# Fitting a nanobody to an acyltransferase

An aspartate sits beside a lysine in a loop of an acyltransferase from the Terrabacteria group, placing opposite charges side by side where a nanobody is modelled to dock.

Target sequence: MFKKRIKLVVTKIYDIFFSQIGNFAIDRYMETRFLFKYLLYGNEDRLQIAETAVINNATFNTISGDIKIGEYVFFGLNVSVLTGTHDYNKFGRERQITVPGVGRDVIIKEGAWLASNVTVIGPCIIGEHSVVAAGSLVNKDVQPYTIVAGIPARVVKKIDPPSHSDRTFSE

Starting nanobody: QVQLVESGGGLVQPGRSLRLSCAASGYIYSNRTMAWYRQAPGKQRELVASIDSDGDTVYADSVKGRFTISRDNGKNTVYLQMNSLKPEDTAVYYCNVGVGEYWGQGTQVTVSS

Folding the sequences together gives this model.
Amino acid sequence: MFKKRIKLVVTKIYDIFFSQIGNFAIDRYMETRFLFKYLLYGNEDRLQIAETAVINNATFNTISGDIKIGEYVFFGLNVSVLTGTHDYNKFGRERQITVPGVGRDVIIKEGAWLASNVTVIGPCIIGEHSVVAAGSLVNKDVQPYTIVAGIPARVVKKIDPPSHSDRTFSE
Amino acid sequence: QVQLVESGGGLVQPGRSLRLSCAASGYIYSNRTMAWYRQAPGKQRELVASIDSDGDTVYADSVKGRFTISRDNGKNTVYLQMNSLKPEDTAVYYCNVGVGEYWGQGTQVTVSS
């Protein structure tokens, strides 16, 4: 009887200890995964990312608008998508705390490719299958099937959409 | 809810002019691109002209020098001035706002002798 009580107590202590190690390992794993994923500043409910999108270590700011990332969108590294802004007509602490809650949505449509170090400033729509060259700043809508580059970005080339087997001009 | 209403279509003789207007009801972000598309019978819808928030324009090659797109942000309205009209300009013209986000119902333009 006495030896059974000691064994039961030791077993309970052992189970508690390994349960805590398991929980610590899970928490550490979850934290490590977030270190290699995107960063979010704002409400997660305002960010929609399609399952097929590849966003890498992007930074999202949803303070002043919603962000929607379409299917097969592909980011390079260090892409920033920013809805947030402050009123530059305000000063001091008031400038720091005055932000719009809405009106600056960013929509990145299916198949768009944003290369490394692109900054997107809302509100804007990046059209399907467009390409934003590395290091560009986008502050307005981008047409589908176009390549834009620069600060601010502007059209540098058109992309021929996938079409029928005939790629010659029809007349 | 945003609704786009085109006006200014009609039947005209070759070489004449038309002015299309498209007014948006409801809220439109000021930096949205506005555009005109057209669709002739049996053909795909094609871009005719677009204008972004900075006033930068893109035109189809077939209309360069003849058509002029403009916008009035105060009225949420986009215009298409169509000069030197040709029979091949015959189509339904559609207003578009926001890179395909909103479409009008279309207005018929017919250029015929």

That pair is the target's Asp141 and Lys140. Numbering runs sequentially along each chain, not by an antibody scheme. All structures and outcomes here are computed predictions, and none is measured in a laboratory. Each variant mutates the parent sequence, meaning the best binder so far.

## 1. Tyr29Phe

Q: What does Tyr29Phe, which removes a hydroxyl from CDR1, do?

A: Predicted binding is reduced, so the parent sequence stays. Tyr29 rests against the target's Gly103 and Pro123, whereas the phenylalanine variant cannot be placed reliably. Since the ring is retained, the polar tip may be what matters.

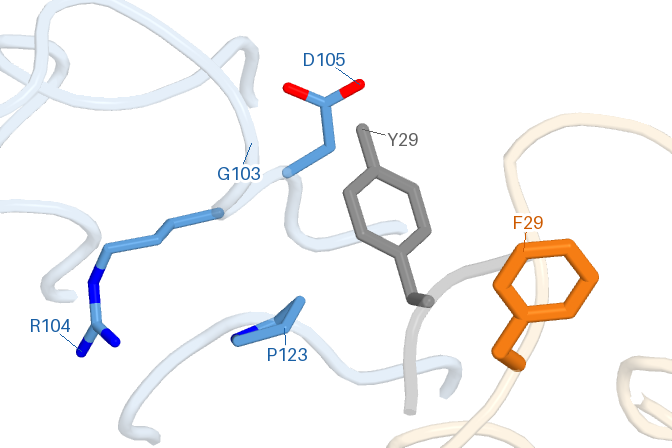
Tyr29Phe is laid onto the parent's pose near target Gly103 and Pro123, with the old side chain gray, the new one orange and target residues blue. These views use one predicted model apiece and draw its polar contacts as dashes; the text counts only contacts that most of the models share.

## 2. Ser53Arg

Q: How does Ser53Arg, a mutation in CDR2, fare?

A: Predicted binding is essentially unchanged, and serine stays. Ser53 only grazes target Lys140, while arginine reaches the backbone of target Asn139 with a hydrogen bond. Other hydrogen bonds appear, but binder Asn31 loses its hold on target Pro123, and binder Arg32 loses its salt bridge to target Asp141. These changes plausibly cancel.

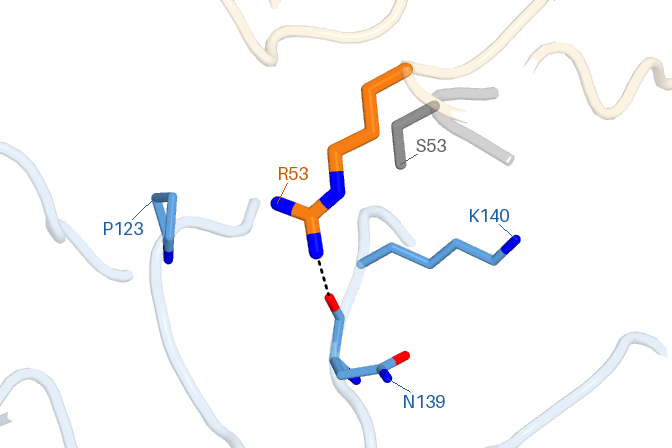
Ser53Arg is shown with target Pro123, Asn139 and Lys140.

## 3. Glu101Met

Q: What follows when Glu101Met replaces an acid in CDR3 with a nonpolar side chain?

A: A large predicted gain makes this the new parent sequence. Both residues lie against target Ile125, but methionine probably suits that hydrocarbon surface better than a carboxylate, which is costly to withdraw from water. Binder Asn31 also gives up packing against target Pro123, meets target Lys140 and hydrogen-bonds to the backbone of target Asn139 and Asp141.

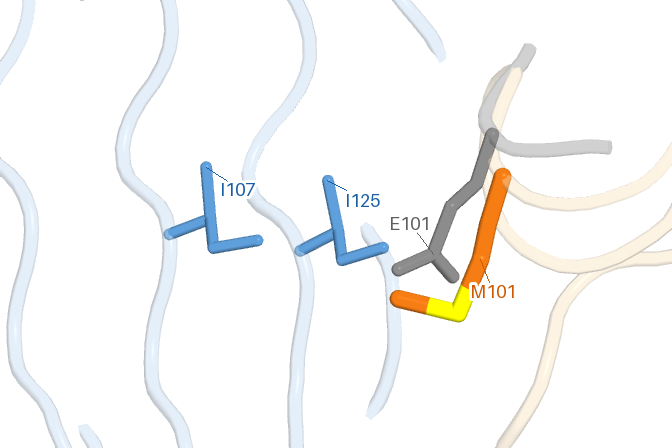
Glu101Met is shown with target Ile107 and Ile125.

## 4. Thr33Lys

Q: What is the effect of Thr33Lys in CDR1?

A: Predicted binding is sharply reduced, and the mutation is dropped. Thr33 sits against target Asp141 and makes a backbone hydrogen bond to it. With lysine, no dependable docking emerges. A positive charge near aspartate looks attractive, but the long side chain may lack room.

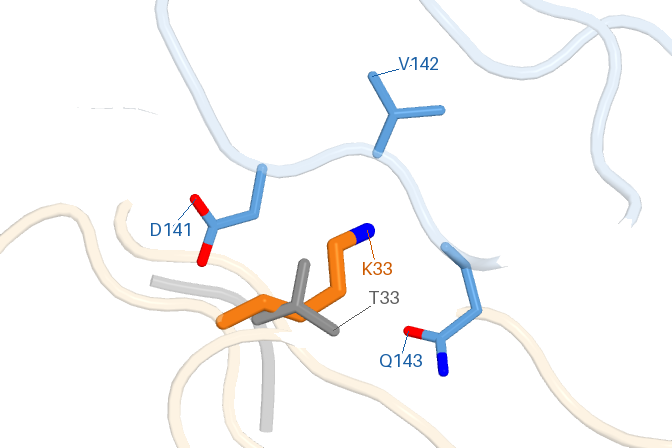
Thr33Lys is shown with target Asp141, Val142 and Gln143.

## 5. Tyr29Arg

Q: How does the design respond to Tyr29Arg in CDR1?

A: Predicted binding is improved, and Arg29 is carried forward. It keeps tyrosine's contact with target Pro123, loses the packing and hydrogen bond at target Gly103, and approaches the like-charged target Arg104. Meanwhile, binder Asp52 shifts its packing from target Lys140 to Gln143, and binder Asp56 loses its salt bridge to that lysine. These contacts do not readily explain the gain.

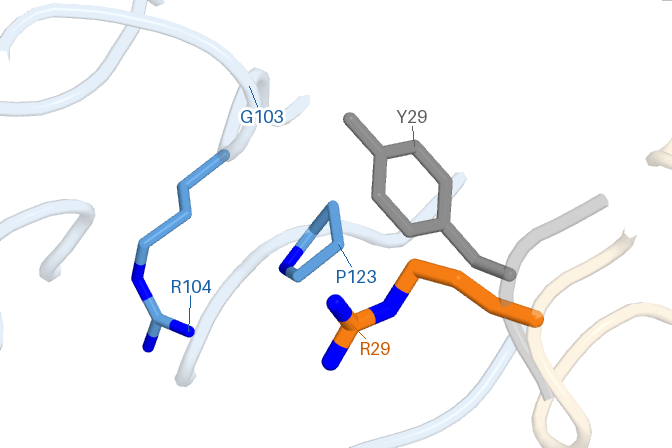
Tyr29Arg is shown with target Gly103, Arg104 and Pro123.

## 6. Val99Tyr

Q: What happens when Val99Tyr puts an aromatic ring at this CDR3 position?

A: The predicted loss is large, so valine stays. Val99 nestles among the target's Lys109, Ile125, Asp141 and Pro144, with a backbone hydrogen bond to that lysine. The tyrosine variant has no trustworthy placement, perhaps because its ring is too bulky for the space.

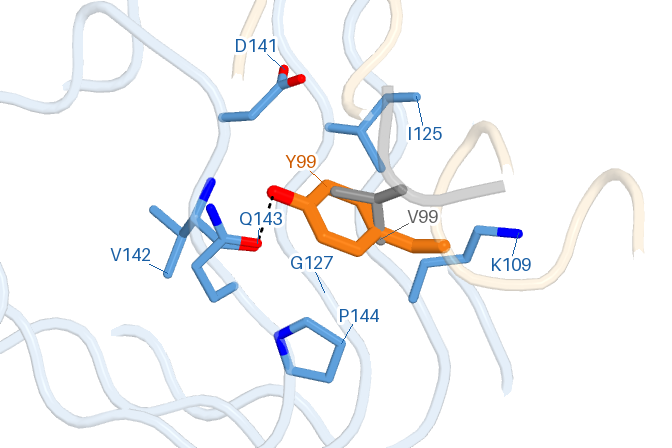
Val99Tyr is shown with target Lys109, Ile125, Asp141 and Pro144.

## 7. Val99Ala

Q: What happens when Val99Ala shrinks the same side chain?

A: Predicted binding is again greatly reduced, and the parent sequence stands. The docking is uncertain here too. Alanine presumably cannot fill the space that valine occupies by target Ile125 and Pro144. Taken with tyrosine, this suggests a need for a close match in size.

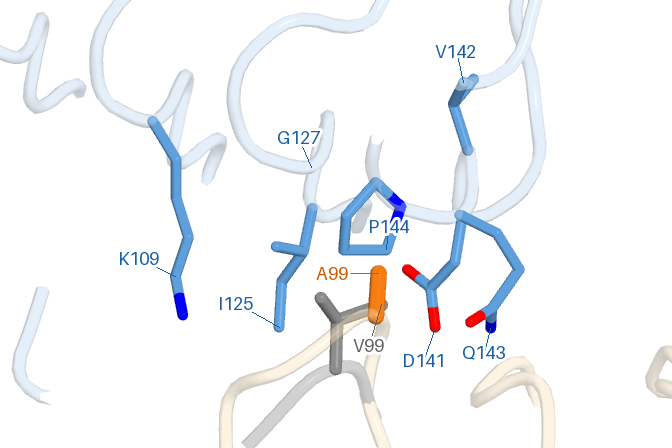
Val99Ala is shown with target Lys109, Ile125, Asp141 and Pro144.

## 8. Thr33Ala

Q: How does Thr33Ala in CDR1 compare with the parent sequence?

A: It brings a predicted gain and is kept. Alanine preserves the backbone hydrogen bond to target Asp141 and fits against that residue. Backbone hydrogen bonds also form from binder Ser50 to target Gln143 and from binder Tyr59 to target Lys158, the latter replacing one from binder Thr57. A smaller side chain may let the surfaces settle together, although binder Asp61 now nears the like-charged target Asp160.

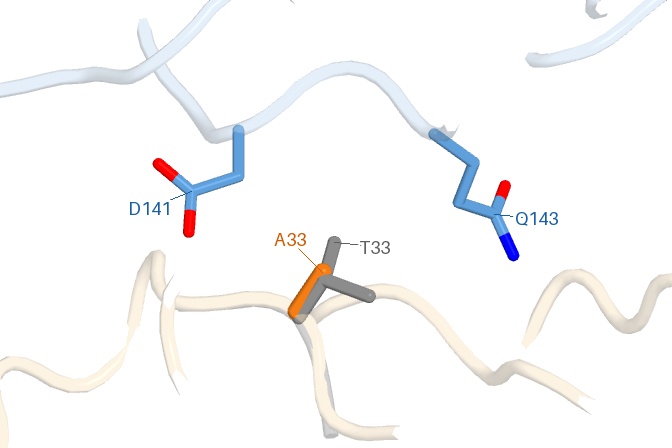
Thr33Ala is shown with target Asp141 and Gln143.

## 9. Gly98Ala

Q: What does Gly98Ala, which adds a methyl group to CDR3, do?

A: It leaves predicted binding about the same and is not adopted here. Glycine and alanine both merely brush target Ile125 and Asp141, so the methyl seems tolerated without adding useful packing. Binder Asp61 is no longer close to target Asp160, with no evident benefit.

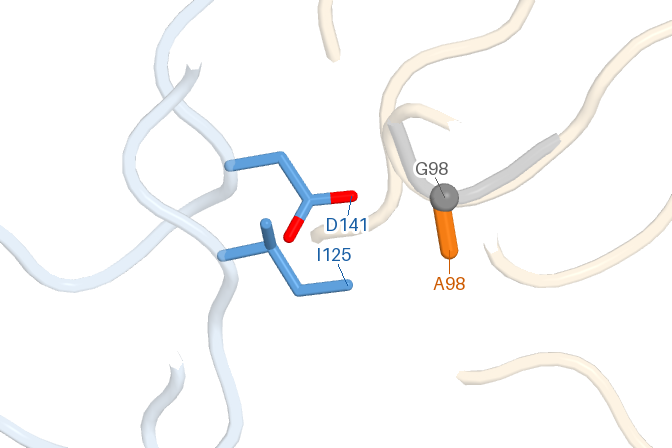
Gly98Ala is shown with target Ile125 and Asp141.

## 10. Ala33His

Q: What comes of Ala33His in CDR1?

A: A large predicted loss follows, and alanine remains. Histidine keeps the contacts with target Asp141 and also presses on target Gln143. However, binder Ser50 loses its hydrogen bonding to that glutamine, as does binder Tyr59 to target Lys158. The ring may wedge the surfaces apart, consistent with the lysine result at this position.

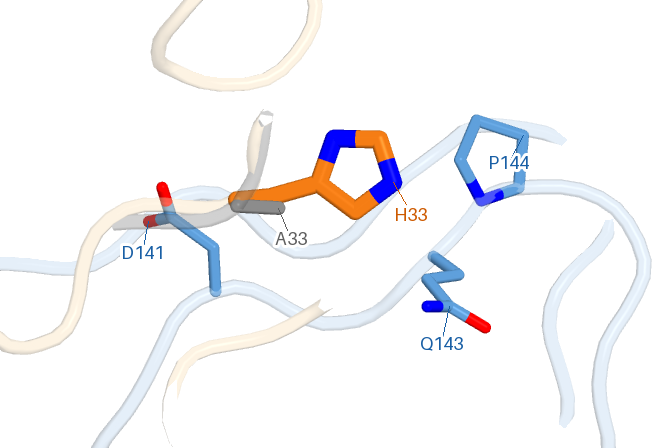
Ala33His is shown with target Asp141, Gln143 and Pro144.

## 11. Arg32Ala and Gly98Ala

Q: How do Arg32Ala in CDR1 and Gly98Ala in CDR3 fare together?

A: Predicted binding is improved, and both enter the parent sequence. Binder position 32 gives up its salt bridge to target Asp141, while position 98 still only skims the target. Binder Arg29 now pairs with that aspartate and leaves the like-charged target Arg104.

Removing one arginine may free the other to take a better partner. Gly98Ala alone is neutral, which points to Arg32Ala, though the two mutations could depend on each other.

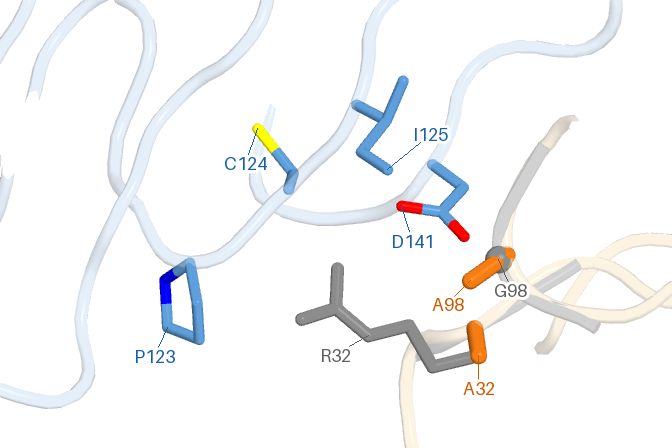
Arg32Ala and Gly98Ala are shown with target Pro123, Ile125 and Asp141.

## 12. Asp52Gly and Asp54Gln

Q: What is the joint effect of Asp52Gly and Asp54Gln in CDR2?

A: The result is a predicted loss, and neither is kept. In the parent sequence, both aspartates form salt bridges with target Lys140, and Asp54 also pairs with target Arg154. Gly52 scarcely reaches target Gln143, and Gln54 touches the lysine without a charge to offer. Binder Asp56 loses its bridge to that lysine too. Poorer charge matching is a likely cause, but neither mutation is isolated.

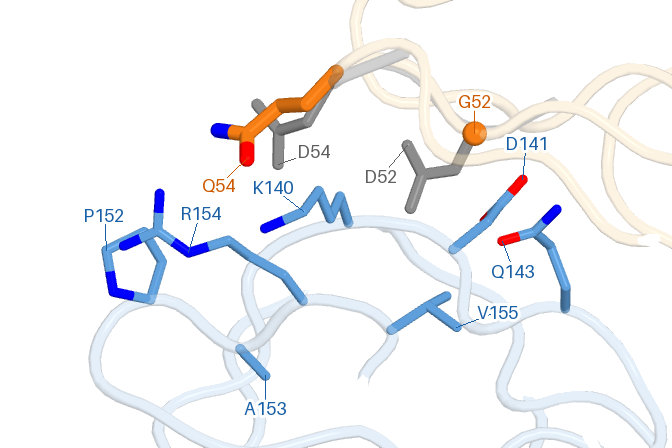
Asp52Gly and Asp54Gln are shown with target Lys140, Gln143 and Arg154.

## 13. Arg29Tyr

Q: What happens when Arg29Tyr restores the starting residue in CDR1?

A: Predicted binding is reduced, so arginine stays. Tyrosine lies against target Pro123, Cys124 and Asp141, but offers the aspartate a hydrogen bond in place of a salt bridge. With binder Arg32 gone, a positive charge here may be worth more than extra packing.

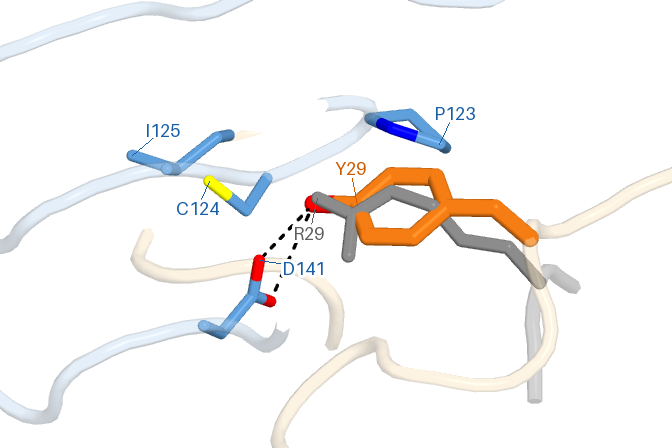
Arg29Tyr is shown with target Pro123, Cys124 and Asp141.

## 14. Asp52Tyr

Q: How does the design respond to Asp52Tyr in CDR2?

A: It suffers a large predicted loss, and aspartate is retained. Tyrosine spreads across target Lys140, Asp141, Gln143 and Val155 and hydrogen-bonds to the glutamine's backbone. Yet the salt bridge to the lysine disappears, binder Ser50 stops hydrogen-bonding to the glutamine, and binder Asp54 no longer rests on target Arg154. Lost charge and added bulk may both contribute.

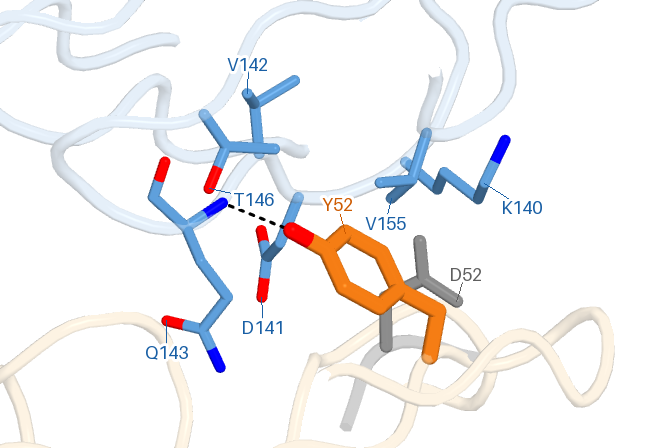
Asp52Tyr is shown with target Lys140, Asp141, Gln143 and Val155.

## 15. Asp54Val

Q: What does Asp54Val do in the same loop?

A: Predicted binding is roughly unchanged, and the parent sequence stays. Valine keeps the packing against target Lys140 and Arg154 without aspartate's salt bridges, and binder Asp56 also loses its bridge to that lysine. Charge at binder position 54 therefore seems dispensable, hinting that position 52 matters more in the earlier paired CDR2 mutation.

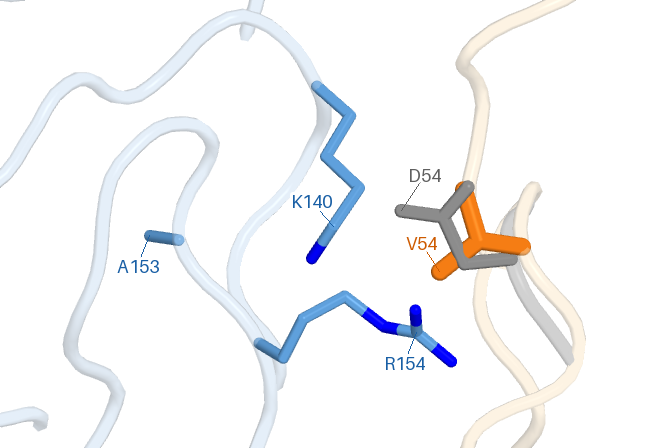
Asp54Val is shown with target Lys140, Ala153 and Arg154.

## The resulting design

The best design overall is variant 11, carrying Tyr29Arg, Arg32Ala, Thr33Ala, Gly98Ala and Glu101Met. Its predicted binding is greatly improved over the start, and its interface is modelled with confidence.

Final sequence: QVQLVESGGGLVQPGRSLRLSCAASGYIRSNAAMAWYRQAPGKQRELVASIDSDGDTVYADSVKGRFTISRDNGKNTVYLQMNSLKPEDTAVYYCNVAVGMYWGQGTQVTVSS

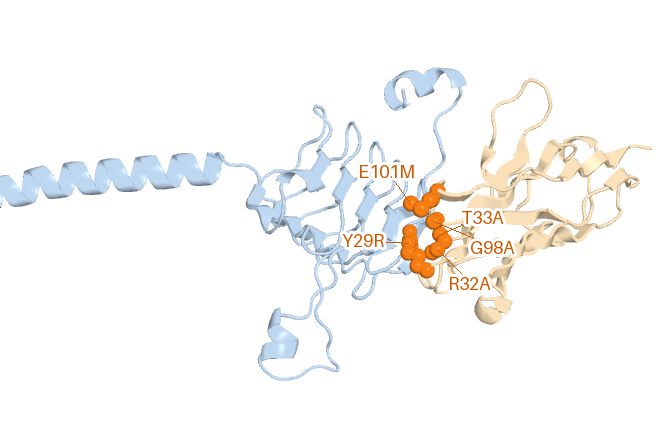
The whole final complex is shown with the target pale blue, the binder pale orange and side chains that differ from the start as orange spheres.

## What this target wants from a binder

Around target Asp141, the predictions favor a CDR1 with Arg29 as the charge partner, Asn31 bonding to the target's backbone, and alanine at positions 32 and 33. Over target Ile125, they favor nonpolar CDR3 side chains: methionine at 101 and a closely fitting valine at 99.

In CDR2, they favor acidic residues facing target Lys140 and Arg154. Binder Asp52 appears important and Asp56 joins in, while position 54 tolerates valine. Binder Ser50 and Tyr59 extend the modelled interface through hydrogen bonds to target Gln143 and Lys158.

The predictions argue against bulk at binder position 33, a much larger or smaller residue at 99, an aromatic ring in place of Arg29 or Asp52, and glutamate at 101. They also disfavor added packing that comes at the expense of neighboring hydrogen bonds.